Reshaping a nanobody against a Streptomyces WYL domain protein

The surface this nanobody covered was built mainly from beta strands and an adjoining loop, with hydrophobic side chains lying beside a histidine and a glutamate. It belongs to a WYL domain-containing protein from Streptomyces, and the sequence here may be just one domain of it.

Target: MSAQAWPFRATVTLHESAAAVADRVWPGMGVLEPLDDHSCLLHLGADNPRDLAWMITSVDADFSLTEAPPELAEALRAQAVRCLTAVRET

Starting nanobody: DVQLVESGGGLVQAGGSLRVSCAASGRTFSTWVLGWFRQAPGKEREFVAAIFLVTGNTYYADSVKGRFTISRDSAKNTVYLQMNSLKPEDTAVYYCAALDSFAGGLDNAPDNVDYWGQGTQVTVSS

Positions are counted sequentially along each chain, without an antibody numbering scheme. Computation supplied every structure and decided whether each change strengthened binding, weakened it or left it alone; nothing was measured.

At the start, all three of the binder's CDR loops met the target. CDR1 placed W32 against the target's R9, V31, H43 and L44. CDR2 laid F52 across the strand from V31 to E33 and surrounded E33 with hydrogen bonds, while CDR3 reached V25, W26 and the nearby loop. Every swap below was made in the binder, on the best design so far, and compared with that design.

The first variant changed Y to N at position 59 and A to L at 103, and was predicted to diminish binding. Y59 had hydrogen-bonded to the target's E33 and the backbone of P34, and A103 had nestled against V25 and W26. No reliable pose emerged. Asparagine may have been too short to replace the ring, or leucine too large for alanine's spot.

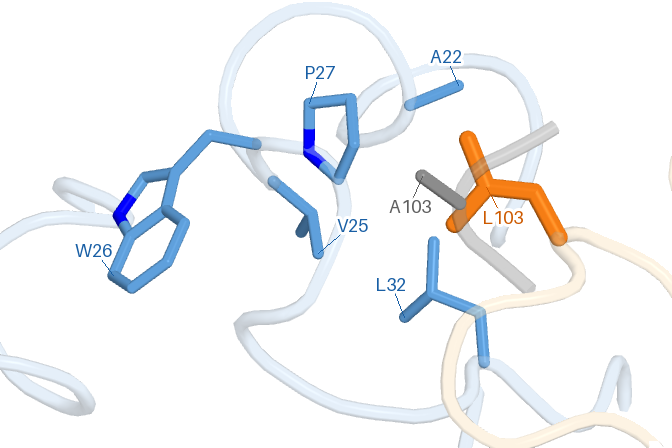
A to L at 103 near target V25 and W26, with the old side chain gray, the new one orange and target residues blue. Each close-up shows one of several predicted models, with close polar atoms joined by dashes; the discussion ignores those that don't recur across predictions.

The second combined F to L at position 52, S to Y at 101 and A to L at 103. It was predicted to impair binding. Leucine removed the flat ring lying over the target's V31, L32 and E33, while larger side chains arrived beside G28 and V25. Lost packing and crowding were both plausible, but the complex could not be modelled with confidence.

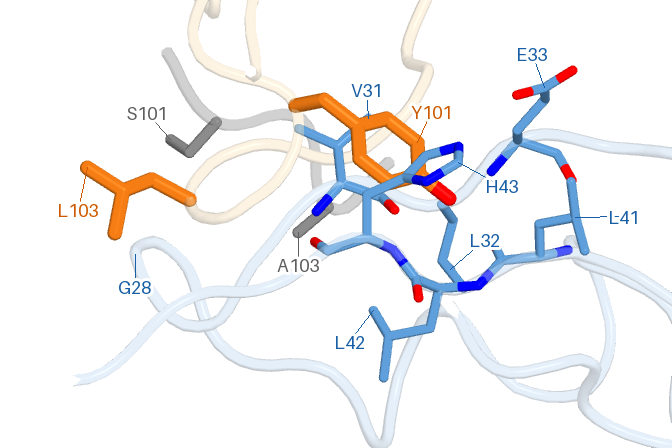
A to L at 103 and S to Y at 101, overlaid on the earlier pose near target G28, V31 and L32.

Swapping F to L at position 29, W to F at 32 and F to R at 52 was predicted to diminish binding. F29 had only grazed the target's Q4, so suspicion fell on the other swaps, which shrank the ring against H43 and L44 and put a charge over V31 and L32. The pose was uncertain.

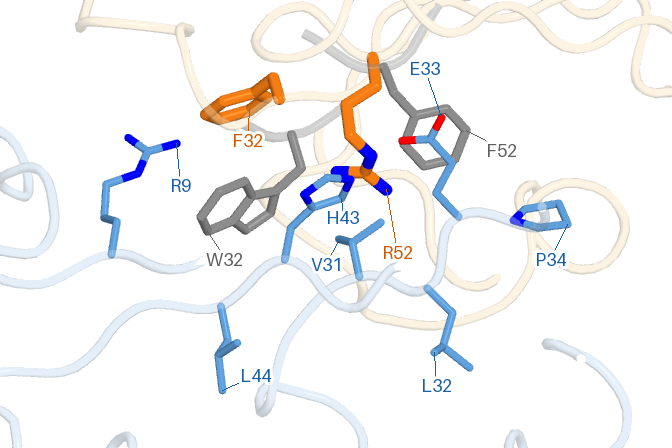
F to R at 52 and W to F at 32, overlaid on the earlier pose near target V31, E33 and H43.

Next came F to S at position 29, S to F at 30 and F to H at 52, together predicted to impair binding. The first two sites had scarcely reached the target's Q4 and W6. Histidine kept a ring at 52, but a smaller, more polar one that may have suited V31 and L32 less well. No dependable model was available to check this.

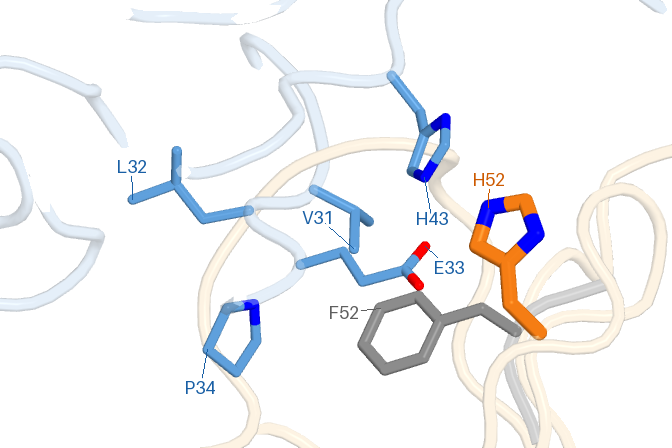
F to H at 52, overlaid on the earlier pose near target V31, L32 and E33.

With T to S at position 55, S to G at 101 and A to V at 103, binding was predicted to stay about the same. Serine kept the hydroxyl and its hydrogen bond to the target's E33 but lost threonine's packing. G101 only brushed the target, and V103 held V25 while losing W26. As the pose shifted, the binder's L53 gained the target's M1 and its W32 lost R9, perhaps an even trade. The starting design stayed in place.

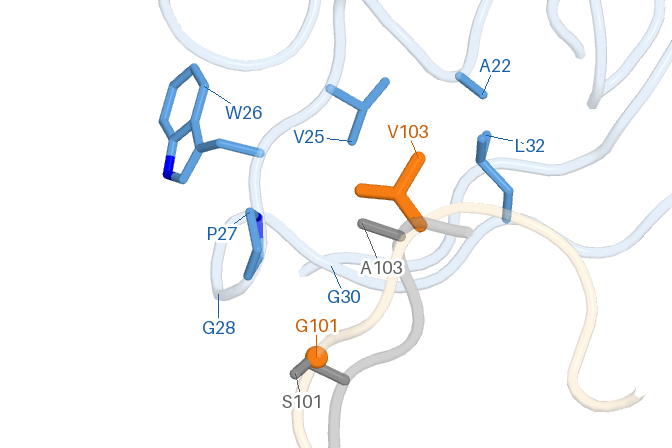
A to V at 103 and S to G at 101 near target V25, W26 and G28.

Changing F to P at position 29 and Y to F at 59 was predicted to improve binding. P29 packed against the target's A5, where phenylalanine had merely skimmed Q4, and proline may also have stiffened CDR1. F59 still covered E33 and P34 without tyrosine's hydrogen bonds, suggesting that the ring mattered more than the hydroxyl. Neither swap could take sole credit, and the pair became the best design so far.

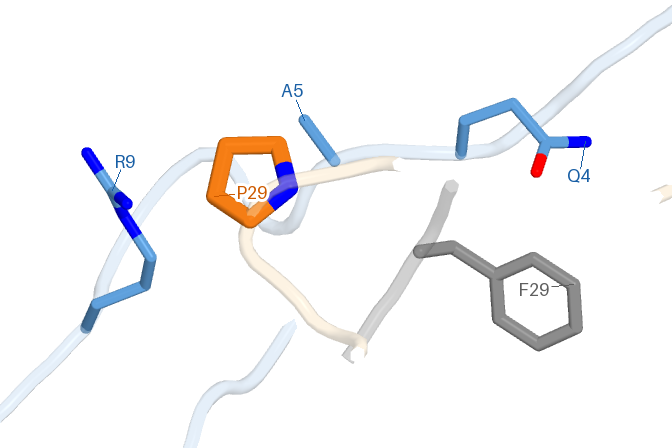
F to P at 29 near target Q4, A5 and R9, with the old binder overlaid on the new pose.

A variant with G to E at position 26, V to I at 33 and V to A at 54 was predicted to diminish binding sharply. G26 had made no lasting contact, and the binder's V33 had only just reached the target's V31. V54 had packed on H43, so trimming it may have left a gap, though the pose was too uncertain to tell.

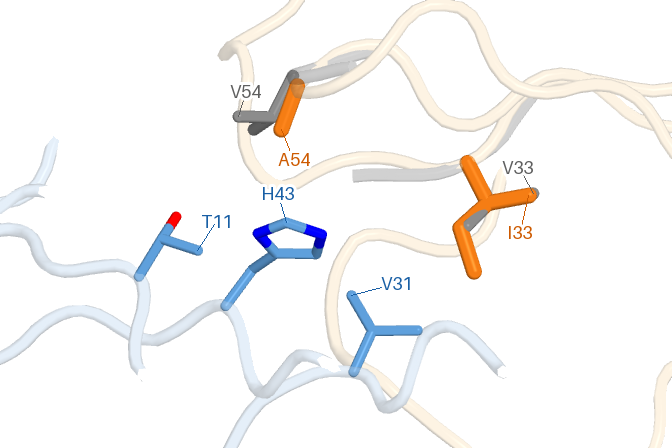
V to A at 54 and V to I at 33, overlaid on the earlier pose near target T11, V31 and H43.

Three swaps, F to Y at position 52, F to H at 59 and S to G at 101, were predicted to impair binding. The two phenylalanines had covered the target from L32 to P34, and both gave way to more polar rings, with no trustworthy pose resulting. Glycine at 101 had appeared in a neutral variant, which made the rings the likelier cause.

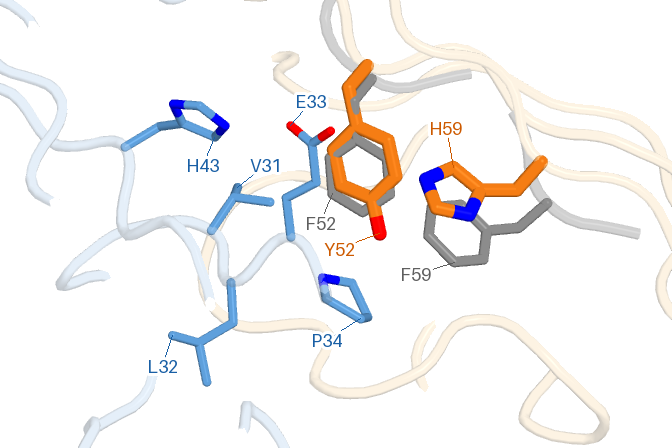
F to Y at 52 and F to H at 59 near target L32, E33 and P34.

Replacing T with N at position 28, F with D at 52 and S with T at 101 was predicted to diminish binding greatly. T28 and S101 had been marginal contacts. Aspartate removed the ring over the target's L32 and brought a negative charge near E33, a plausible source of repulsion, although the binder could not be placed reliably.

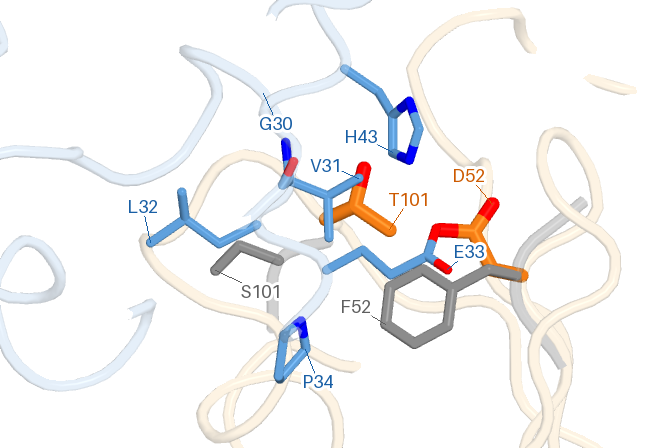
S to T at 101 and F to D at 52, overlaid on the earlier pose near target V31, L32 and E33.

Another variant took F to Y at position 52, V to L at 54 and F to M at 102, and was predicted to impair binding severely. This altered side chains resting on the target's L32, E33, H43 and V31. F102 had also made a backbone hydrogen bond to L32, which methionine could keep in principle. The model was unreliable, but even conservative swaps may have spoiled a close fit.

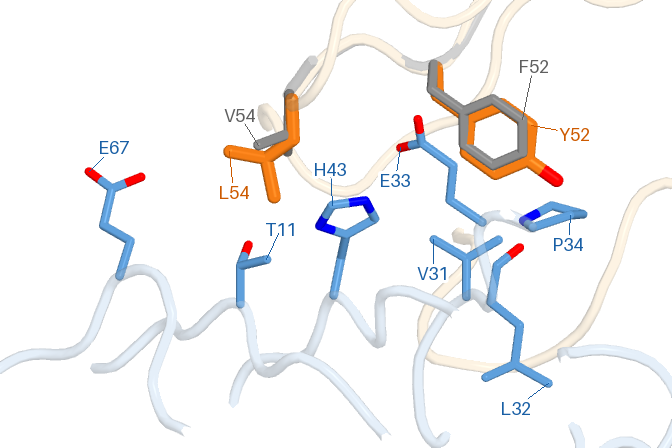
F to Y at 52 and V to L at 54, overlaid on the earlier pose near target L32, E33 and H43.

The combination of S to T at position 30, D to G at 100 and G to A at 104 was predicted to boost binding. T30 kept the packing on the target's W6, and G100 shed a charge while remaining a faint contact. Alanine's methyl group reached A18 and P34, where glycine had held nothing steadily. The binder's F52 also gained H43, although its P29 lost A5. The added packing probably helped, and all three swaps were carried forward.

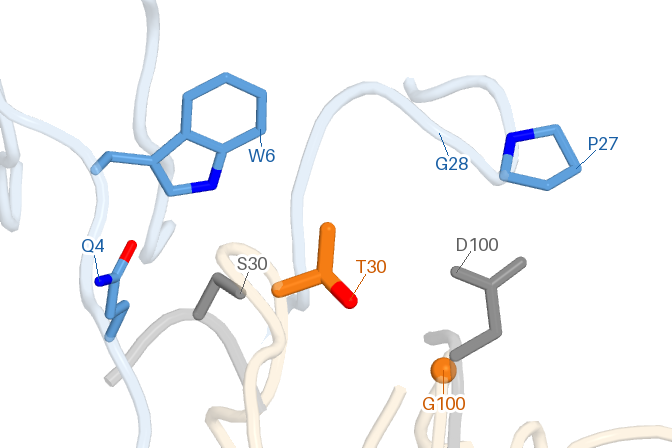
S to T at 30 and D to G at 100 near target Q4, W6 and P27.

Within CDR3, G to D at position 105, A to Q at 109 and Y to L at 115 were predicted to improve binding. None of these sites touched the target consistently before or after, so direct contacts did not explain the result. The binder's A104 traded the target's P34 for A19, hinting that the loop had settled differently. This became the best design so far.

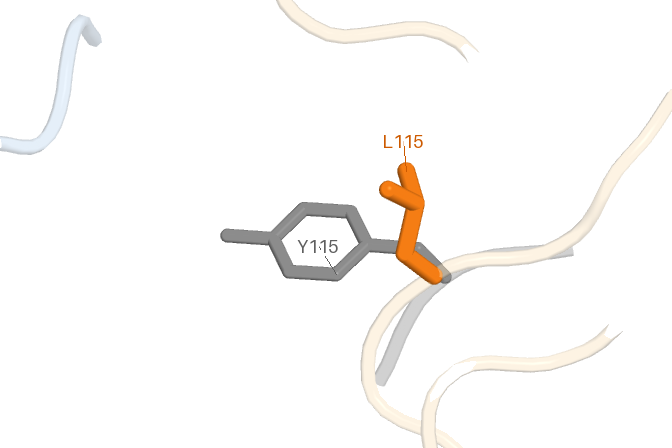
Y to L at 115, with no target residue close enough to be drawn.

Pairing T to S at position 30 with W to R at 32 was predicted to diminish binding steeply. T30 had hydrogen-bonded to the backbone of the target's W6, and the binder's W32 had spanned W6, H43, L44 and G45. Serine retained a hydroxyl, but flexible, charged arginine was probably a poor substitute for the broad indole ring. No convincing pose was found.

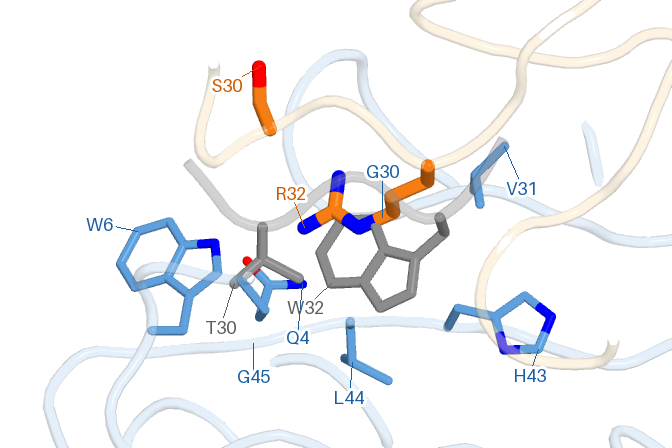
W to R at 32 and T to S at 30 near target W6, H43 and L44.

Swaps of W to D at position 32, V to A at 54 and F to Y at 102 were predicted to impair binding heavily. Two of them cut back side chains that had packed on the target's H43, and the third added a hydroxyl to the ring against P34. Lost hydrophobic cover seemed a likely cause, though the pose remained unresolved.

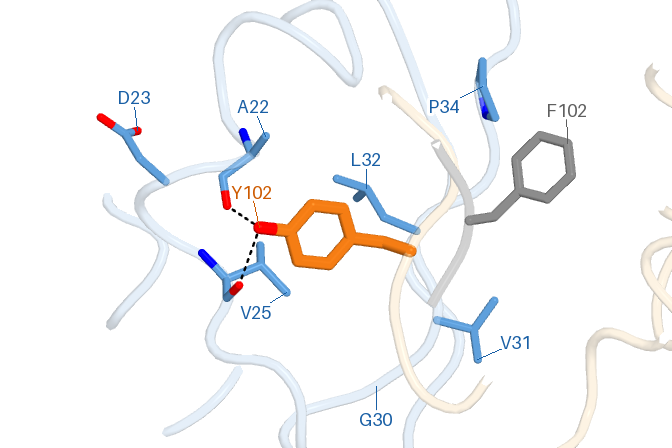
F to Y at 102 near target V31, L32 and P34.

Changing T to S at position 30, F to Y at 59 and G to R at 100 was predicted to diminish binding by a wide margin. S30 kept the hydrogen bond to the target's W6 backbone but packed on A5 instead of W6. Y59 regained its bonds to E33 and the P34 backbone while losing its packing on P34, and R100 hardly met the target. The extra hydrogen bonds did not rescue the variant, perhaps because packing was lost or CDR3 needed glycine's flexibility.

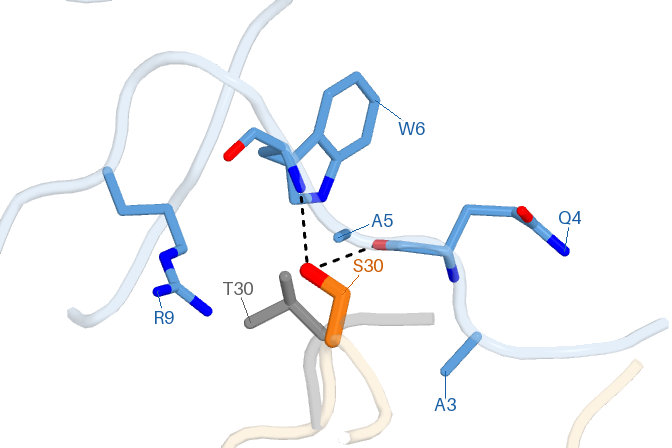
T to S at 30 near target A5 and W6.

A variant with P to L at position 29 and F to S at 52 was predicted to impair binding substantially. P29 had rested on the target's A3, and F52 had covered V31, L32, E33 and H43. Serine was presumably too small to fill that space, and leucine lacked proline's rigidity, but no firm pose could be assigned.

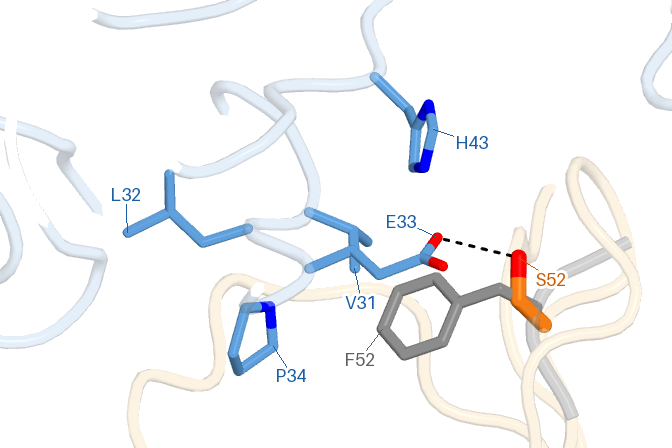
F to S at 52 near target V31, L32, E33 and H43.

The best design overall was the twelfth variant, predicted to bind far better than the start and with a confidently modelled interface. It carried P29, T30, F59, G100, A104, D105, Q109 and L115.

Final nanobody: DVQLVESGGGLVQAGGSLRVSCAASGRTPTTWVLGWFRQAPGKEREFVAAIFLVTGNTFYADSVKGRFTISRDSAKNTVYLQMNSLKPEDTAVYYCAALGSFAADLDNQPDNVDLWGQGTQVTVSS

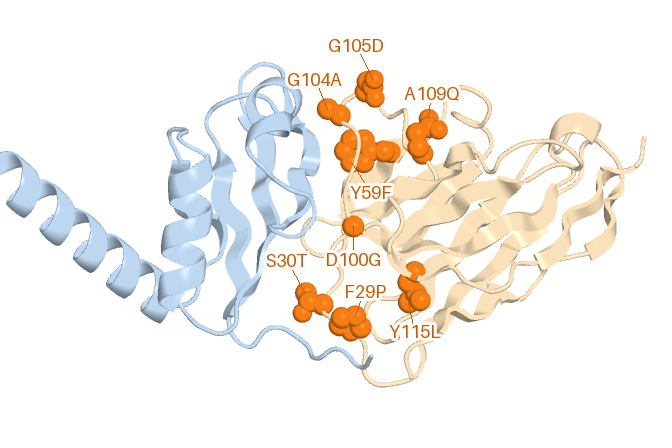
The whole final complex, with the target pale blue, the binder pale orange and the side chains that differ from the start as orange spheres.

Because swaps always came in groups, the lessons are inferences. The predictions favored a hydrophobic, aromatic core on the target's strands: binder W32 over W6 and H43 to G45, F52 over V31 to E33 and H43, and V54 against H43. Every variant that altered one of those three lost ground. Around that core, they favored the binder's T55 and N57 as hydrogen-bond partners for the target's E33, and phenylalanines at 59 and 102 against P34.

At the edges, the predictions favored compact binder residues: P29 and T30 along the target's N-terminal loop, glycine at 100, and A104 against the helical A18 and A19. They argued against charged, more polar or smaller replacements at 32 and 52, against bulky additions at 100, 101 and 103, and against giving up packing for extra hydrogen bonds.